The starting design is an antibody Fv with a heavy chain (HC) and a light chain (LC), and the model cannot place it on its target with any confidence. That target is a multi-ubiquitin domain-containing protein from Actinomycetes, or possibly one domain of it.

Target sequence: MSAIHTSADIDDPSGRHPGEQRTEFVFDVDGTTYEHNHPTITGAEIMAIAGISSSNGLIQILPDGTRKTIAPDETVHLVPGAQFKRRPRFKRG

Starting design: VH: EVQLLESGGGLVQPGGSLRLSCAVSGISLSKNSMNWVRQAPGKGLEWIGIIFVHDLTFYATWAKGRFTISRDNSKNTVYLQMNSLRAEDTAVYYCARPGFSLGSIFGFGLWGQGTLVTVSS VL: DIQMTQSPSSVSASVGDRVTITCQSSPSVDDDDLSWYQQKPGKAPKLLIYEADNLQSGVPSRFSGSGSGTDFTLTISSLQPEDFATYYCGGDQYPPVQMTFGGGTKVEIK

Folding the sequences together gives this model.
Amino acid sequence: MSAIHTSADIDDPSGRHPGEQRTEFVFDVDGTTYEHNHPTITGAEIMAIAGISSSNGLIQILPDGTRKTIAPDETVHLVPGAQFKRRPRFKRG
Amino acid sequence: EVQLLESGGGLVQPGGSLRLSCAVSGISLSKNSMNWVRQAPGKGLEWIGIIFVHDLTFYATWAKGRFTISRDNSKNTVYLQMNSLRAEDTAVYYCARPGFSLGSIFGFGLWGQGTLVTVSS
Amino acid sequence: DIQMTQSPSSVSASVGDRVTITCQSSPSVDDDDLSWYQQKPGKAPKLLIYEADNLQSGVPSRFSGSGSGTDFTLTISSLQPEDFATYYCGGDQYPPVQMTFGGGTKVEIK
Repeated sequence: MSAIHTSADIDDPSGRHPGEQRTEFVFDVDGTTYEHNHPTITGAEIMAIAGISSSNGLIQILPDGTRKTIAPDETVHLVPGAQFKRRPRFKRG
Repeated sequence: EVQLLESGGGLVQPGGSLRLSCAVSGISLSKNSMNWVRQAPGKGLEWIGIIFVHDLTFYATWAKGRFTISRDNSKNTVYLQMNSLRAEDTAVYYCARPGFSLGSIFGFGLWGQGTLVTVSS
Repeated sequence: DIQMTQSPSSVSASVGDRVTITCQSSPSVDDDDLSWYQQKPGKAPKLLIYEADNLQSGVPSRFSGSGSGTDFTLTISSLQPEDFATYYCGGDQYPPVQMTFGGGTKVEIK
């Protein structure tokens, strides 16, 4: 028996195969959907996946419409509907 | 005080393998990327690759397939696995990362001392 | 992949001289995410400038960076004895995430 079984698999007996359970997490950046294999992700990882320079910066759009700046080292929990966008840039002139 | 310390360098024959370690003290790796950079004797700096907190990795084109970066949070350590080594891989290997106040992942404000790898028959 | 062409490869200068080192990228460096480093023999590199023109904490004000896009410059306004070293630029590209260093510029005493 493979050692991929966990206590969480036992706690979910609703017909899923133990040890084959996989959880994919999704998030949107500027309208493009990305997948991630952990419930958490850092700002730097979001930017790297989406091709955004860390010096540009990242914003999360919260469900109530407010915007939160996400630091590169900040850990974000990926809840359904997580949405991000690159930080708007103001060029000189 | 944050410190990076590379280890595991030494003499290895061509075709051999070696794993380097970058031990981190003063902070947890839970929030930080880490890079590997090398420098052949008398030559310039060469970026190898980066690993992020959740094991997402990127490599220089020349390093893909031969070099692998991994990490172990319980040991607060990042690793560089080098396979199929050649004479041109002879270099000092550094781990490096941004300082705490930077928004950029490539403004390397913190470096280890380096560990020397010599690939020679 | 980013190509970083650094010039000159070496420069011979006297204390008090103004020294200018250039770094040219192909393709351009996005968001001016280009850094400058100083390295002395037997030591790890030391960050001087990040994001093209921001002076790292603890670095003397005689160092400055400028440029954008493809052309970047490190200037030492009045060279001091401790500035004899090798200097590197480093810039990034996305996607995929990549970083490239320039070939280095050795600043030697005349």

All structures here are computed, and the effect of each substitution is inferred from the predicted interface rather than measured. Binder residues carry an HC or LC prefix and are numbered sequentially along each chain.

Round 1. What does LC Y94→S do to the binder's affinity for the target?

Prediction: Affinity decreases. This CDR-L3 substitution trades a broad aromatic ring for a small polar side chain. Losing surface that could be buried is a plausible cost, but neither version docks reliably enough to show it. The starting design remains the current lead.

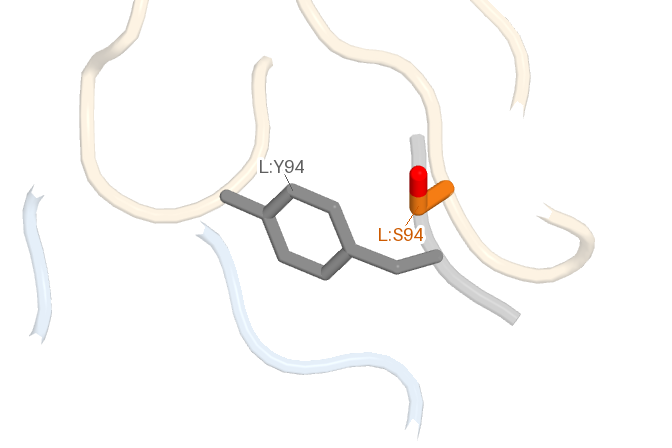
LC Y94→S, with the old side chain in gray and the new one in orange; target residues, blue in the close-ups, are too distant to be drawn here. Each close-up shows one of several predicted models, with close polar atoms joined by dashes; the text goes by what most predictions agree on, which may be fewer bonds.

Round 2. In the model, does LC D33→E tighten or loosen the complex?

Prediction: It loosens the complex. Glutamate keeps the negative charge at this CDR-L1 position but carries it one methylene farther out. Reach may therefore matter here, although without a trustworthy pose there are no contacts to confirm it. Aspartate stays.

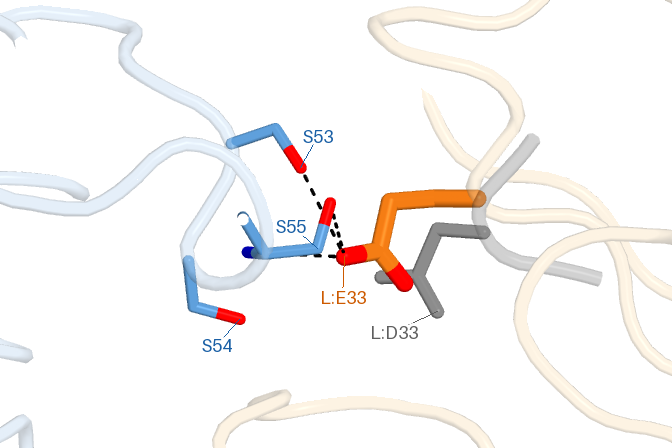
LC D33→E, shown with target S53, S54 and S55.

Round 3. Does the HC I105→F variant retain, exceed or fall short of the binding of the current lead?

Prediction: It falls short. A branched aliphatic side chain in CDR-H3 becomes a larger, flat ring. The extra hydrophobic bulk leaves the binder's placement as uncertain as before, so no contact explains the decline. Isoleucine is kept.

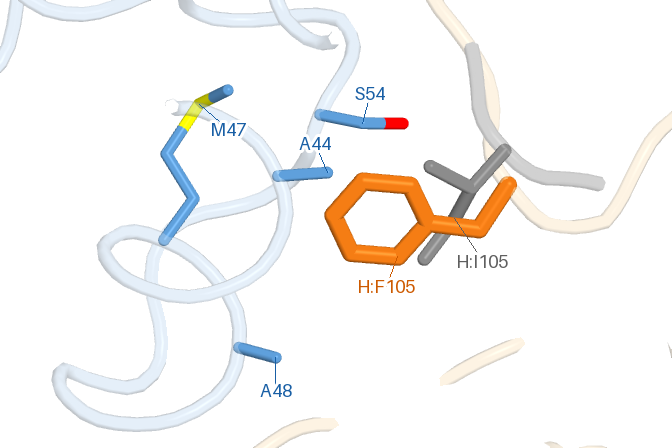
HC I105→F, shown with target A44, M47, A48 and S54.

Round 4. How does HC V53→E + HC G103→S affect affinity?

Prediction: Affinity increases, and the binder now settles into a defined pose. In CDR-H2, HC E53 lies against target T42 and hydrogen-bonds to it. It also makes a backbone hydrogen bond with target E45, though this brings like charges close. In CDR-H3, HC S103 forms a backbone hydrogen bond with target S54.

Glutamate offers polar chemistry that valine lacks, and replacing glycine may steady a loop, but the credit cannot be divided. Both substitutions enter the current lead.

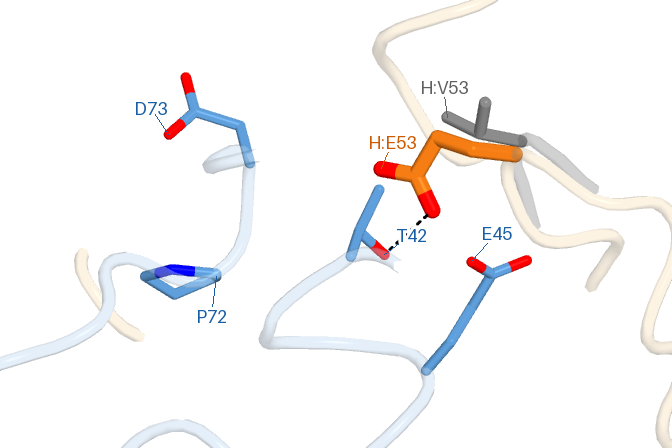
HC V53→E, shown with target T42, E45, P72 and D73.

Round 5. Is the modelled complex tighter or looser with HC H54→R?

Prediction: It is much looser. In the current lead, HC H54 of CDR-H2 nestles among target H38, T40, I41 and E45, hydrogen-bonding to T40 and E45. With arginine, the model loses confidence in the pose. A positive charge might seem a natural partner for target E45, but a long, flexible side chain probably cannot reproduce the fit of the compact ring. Histidine stays.

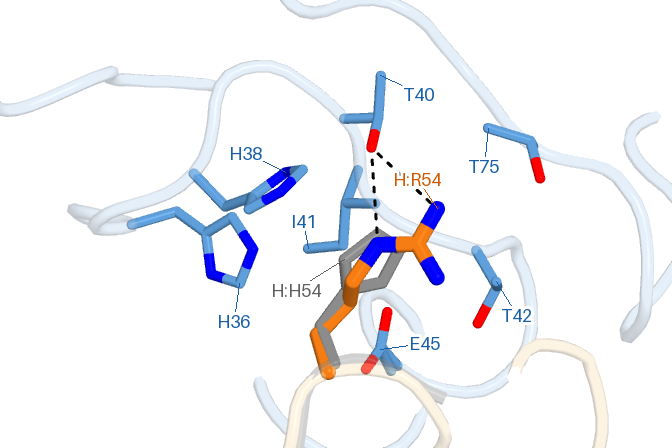
HC H54→R, with target residues including H38, T40, I41 and E45.

Round 6. Does HC S33→I + LC D30→T + LC D92→E match, exceed or fall short of the current lead's binding?

Prediction: It exceeds it. In CDR-H1, HC S33 has no consistent contact with the target, whereas isoleucine just reaches target A44. LC D30 in CDR-L1 and LC D92 in CDR-L3 only graze target S53. Their replacements both rest against it, and LC E92 adds a hydrogen bond, plausibly through its longer reach. All three substitutions are carried forward, though this round cannot show which of them helps.

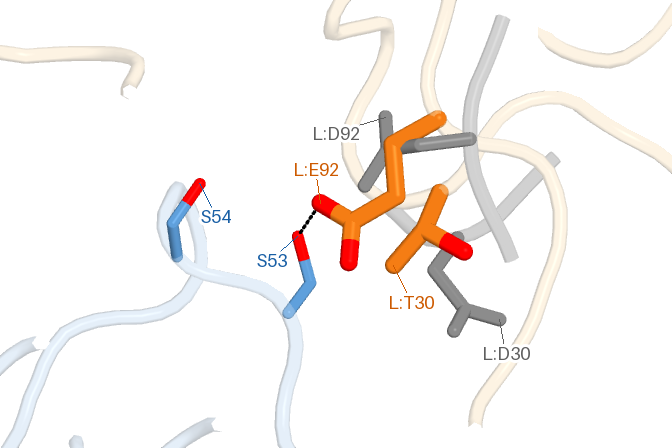
LC D30→T and LC D92→E, shown with target S53 and S54.

Round 7. What happens to affinity with HC H54→D?

Prediction: Affinity decreases sharply. The histidine's packing and its hydrogen bonds to target T40 and E45 give way to a complex with no dependable arrangement. Aspartate is probably too small to fill the site, and it would put a negative charge beside target E45. Since arginine also does badly, the site seems to need more than a charge of either sign. The current lead is unchanged.

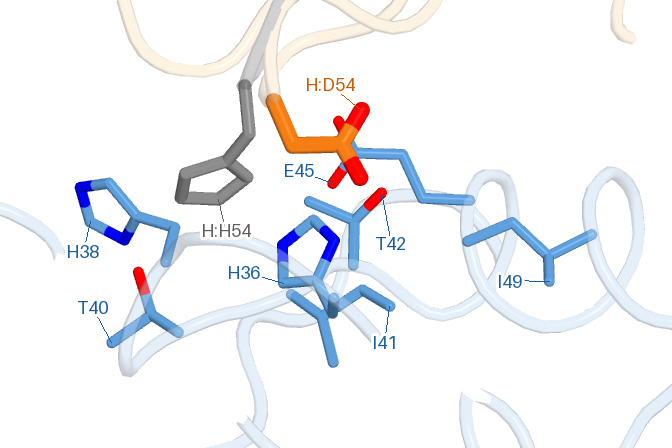
HC H54→D, overlaid on the earlier design's pose with target residues including H38, T40, I41 and E45.

Round 8. Does HC F52→Y + LC E51→D tighten or loosen the computed complex?

Prediction: It loosens the complex, and the binder sits differently. HC F52 in CDR-H2 lies on the target helix at A44, E45 and A48, while the tyrosine ends up against target T69 and A71. In CDR-L2, LC E51 only brushes target S55, whereas aspartate hydrogen-bonds to it and forms a salt bridge with target R89.

The new polar contacts apparently do not make up for the ring leaving the helix. Either substitution could drive the shift, and neither is kept.

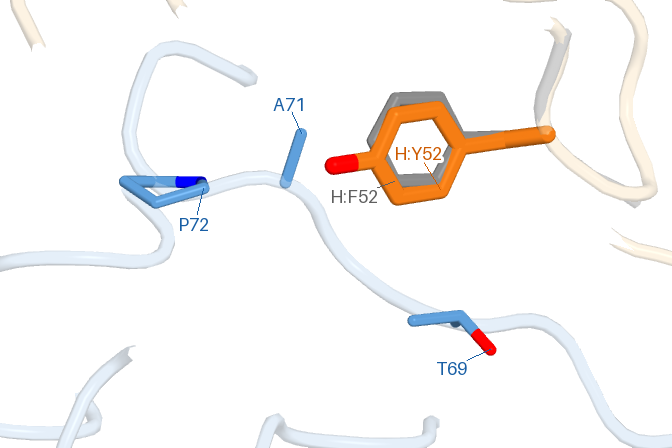
HC F52→Y, overlaid in the variant's pose with target T69, A71 and P72.

Round 9. How does the binding of HC L102→V + HC I105→G compare with that of the current lead?

Prediction: It falls far short. Before the change, these CDR-H3 side chains both meet the target, HC L102 at target D73 and HC I105 at target S54. Afterward, the binder cannot be placed reliably. Valine shortens one side chain, while glycine removes the other and frees the backbone, so lost packing and a floppier loop are both possible causes. The pair is dropped.

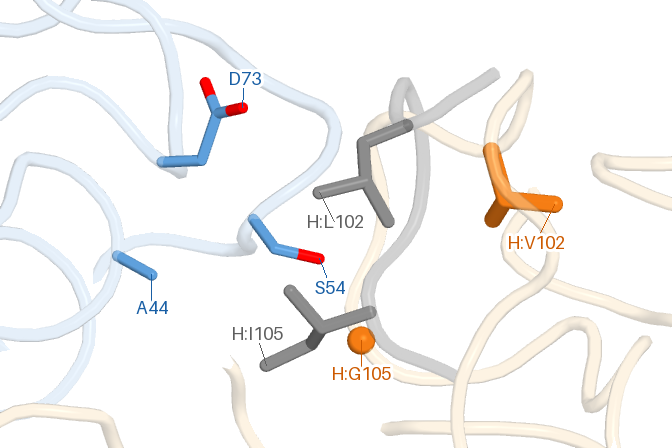
HC L102→V + HC I105→G, overlaid on the earlier design's pose with target A44, S54 and D73.

Round 10. What is the effect of HC F58→L on affinity?

Prediction: Affinity decreases greatly. HC F58 in CDR-H2 presses on target A48, which leucine hardly reaches. LC V97 also loses its contact with that alanine, while LC E51 gains a hydrogen bond to target S55. An alanine offers only a methyl group, so the binder probably has to supply the broad surface that covers it, and a hydrogen bond elsewhere seems a poor exchange. Phenylalanine stays.

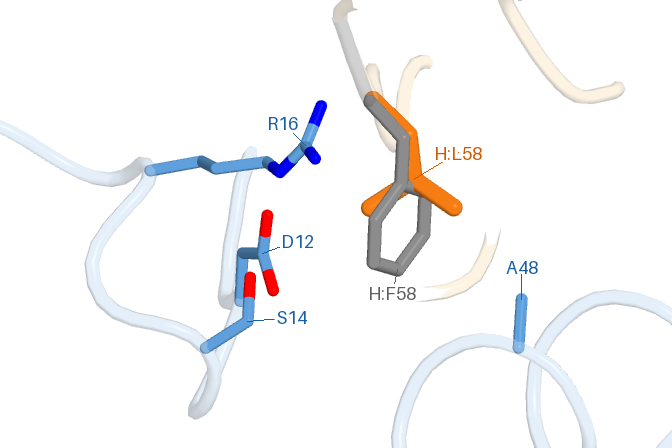
HC F58→L, overlaid in the variant's pose with target D12, S14, R16 and A48.

Round 11. In the model, does HC I105→H + LC E92→R make the complex tighter or looser?

Prediction: It becomes far looser. In the current lead, HC I105 rests on target S54 and LC E92 hydrogen-bonds to target S53, but the variant has no well-defined pose. One substitution puts a polar ring in place of a hydrophobic side chain, and the other reverses a charge and adds length. Either could upset the fit around these serines, and both are discarded.

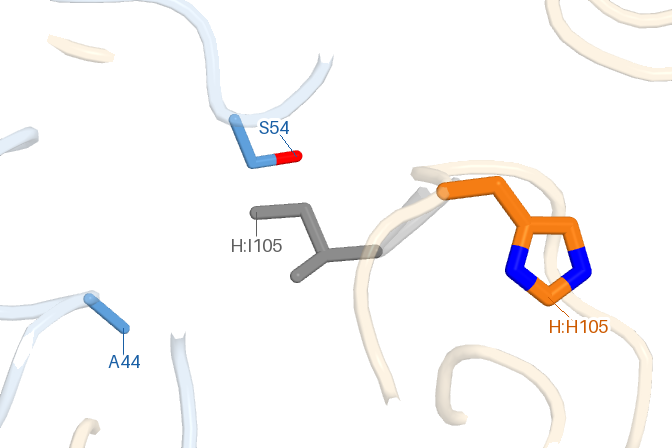
HC I105→H, shown with target A44 and S54.

Round 12. Does HC L56→K + HC S103→D + HC S104→T retain, exceed or fall short of the current lead's binding?

Prediction: It falls short by a wide margin, and the docking becomes uncertain. HC L56 in CDR-H2 ordinarily lies against target E45 and I49. In CDR-H3, HC S103 skims target S54 and S55, and HC S104 lightly touches target S54.

Lysine would bring a charge next to the hydrophobic target I49, while aspartate and threonine add charge and branching where small serines sit. The effects cannot be separated, and none of the three is adopted.

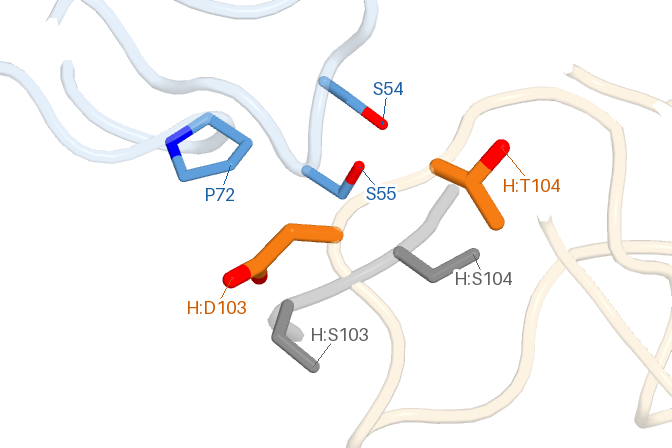
HC S103→D and HC S104→T, shown with target S54, S55 and P72.

Round 13. How does affinity respond to LC T30→D?

Prediction: Affinity increases. This restores the starting residue in CDR-L1, and the threonine's packing against target S53 fades to a glancing touch. The contacts do not explain the gain. It does suggest that the benefit in round 6 comes from one or both of the other substitutions, and it shows that closer contact need not mean stronger predicted binding. LC D30 returns to the current lead.

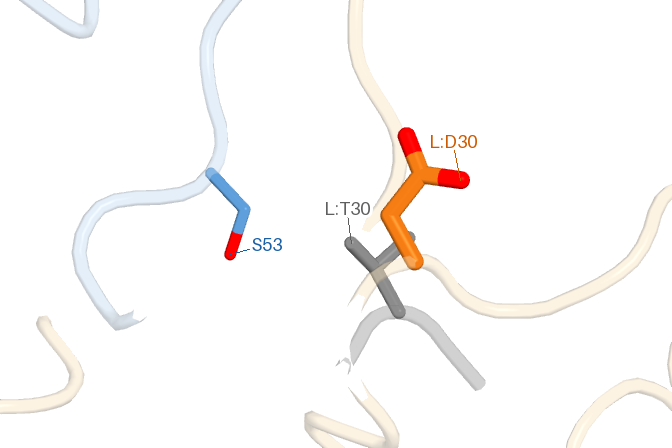
LC T30→D, shown with target S53.

Round 14. Does HC H54→Y tighten or loosen the modelled complex?

Prediction: It loosens the complex. Tyrosine keeps the histidine's packing partners and the backbone hydrogen bond with target E45. It also reaches target T42 and T75, hydrogen-bonding to the latter, but the side-chain hydrogen bonds to target T40 and E45 disappear.

The decline is milder than with arginine or aspartate. A reasonable reading is that a ring preserves the pose, while histidine's ring nitrogens supply the particular bonds this site prefers. Histidine is kept.

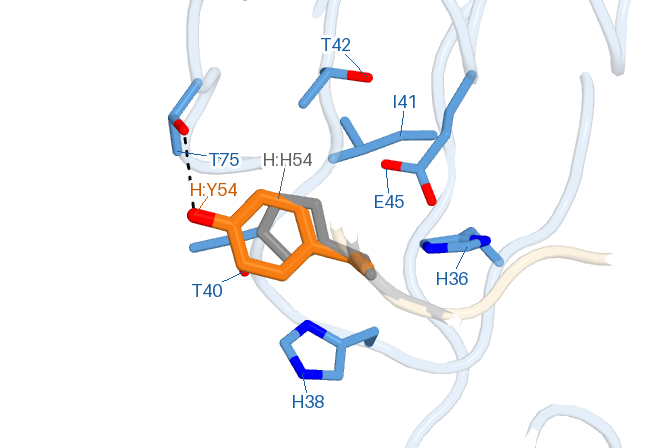
HC H54→Y, with target residues including H38, T40, T42, E45 and T75.

Round 15. Does the LC V97→P variant bind as well as, better than or worse than the current lead?

Prediction: It binds better. At this CDR-L3 position, valine and proline both sit against target A48. Elsewhere, HC L102 leaves target D73, and HC S103 loses its backbone hydrogen bonds with target S54 and S55, so the contacts alone do not account for the improvement. Proline may stiffen the loop in a useful shape while preserving the nonpolar contact. It joins the current lead.

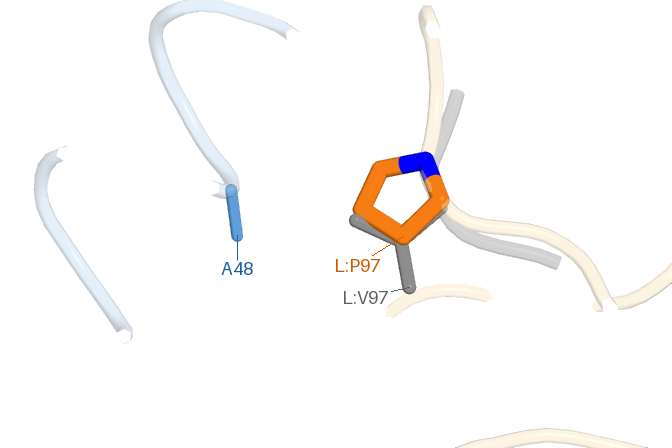
LC V97→P, shown with target A48.

Round 16. What does HC E53→T do to affinity?

Prediction: Affinity decreases. In the current lead, HC E53 simply lies against target T42. Threonine keeps that contact and adds a backbone hydrogen bond with target E45, so the contacts offer no clear reason for the loss. Glutamate stays.

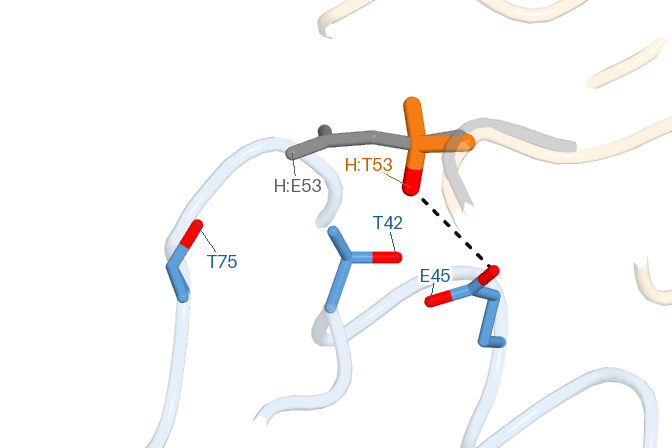
HC E53→T, shown with target T42, E45 and T75.

The best design overall is the lead from round 15, which differs from the start by HC S33→I + HC V53→E + HC G103→S + LC D92→E + LC V97→P. Its predicted binding is far better than that of the starting design, and its interface is modelled with confidence.

Final design: VH: EVQLLESGGGLVQPGGSLRLSCAVSGISLSKNIMNWVRQAPGKGLEWIGIIFEHDLTFYATWAKGRFTISRDNSKNTVYLQMNSLRAEDTAVYYCARPGFSLSSIFGFGLWGQGTLVTVSS VL: DIQMTQSPSSVSASVGDRVTITCQSSPSVDDDDLSWYQQKPGKAPKLLIYEADNLQSGVPSRFSGSGSGTDFTLTISSLQPEDFATYYCGGEQYPPPQMTFGGGTKVEIK

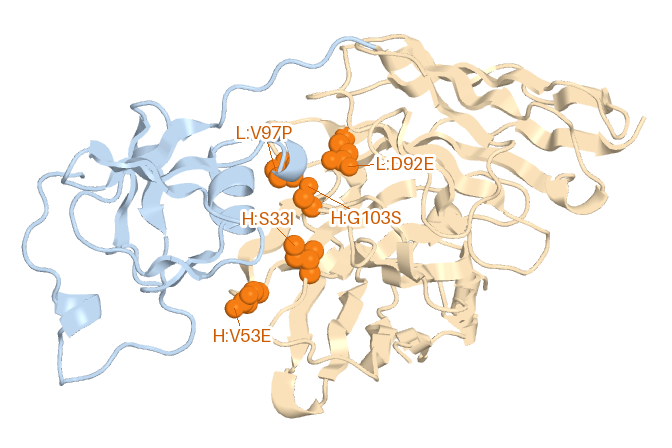
The whole final complex, with the target in pale blue, the binder in pale orange and the side chains that differ from the start as orange spheres.

The predictions favor a binder whose CDR-H2 covers the target helix around A44, E45, A48 and I49, along with the neighboring strand at target T40 to T42. Histidine is preferred at HC 54, where it combines ring packing with hydrogen bonds to target T40 and E45. Nonpolar side chains cover the helix: HC F52, HC L56 and HC F58, the last of which leucine replaces poorly. Proline is favored over valine at LC 97, beside target A48, and glutamate over threonine at HC 53, against target T42.

The light chain meets a more polar patch. LC D33 hydrogen-bonds to target S53 and S55, LC D31 lies against target S53 and R89, LC E51 rests on target S55, and LC Y94 spans target G51, I52 and S53. Judging from the rounds on the starting design, the model prefers the shorter acid at LC 33 and the aromatic ring at LC 94. It also favors aspartate over threonine at LC 30, while HC I33, HC S103 and LC E92 are supported only in combination with other substitutions.

The predictions argue against a charged side chain or a larger ring at HC 54, uncovering target A48, and exchanging helix packing for polar contacts elsewhere. They also suggest leaving HC I105 alone, since every variant that replaces it does worse, although only phenylalanine is tested there on its own.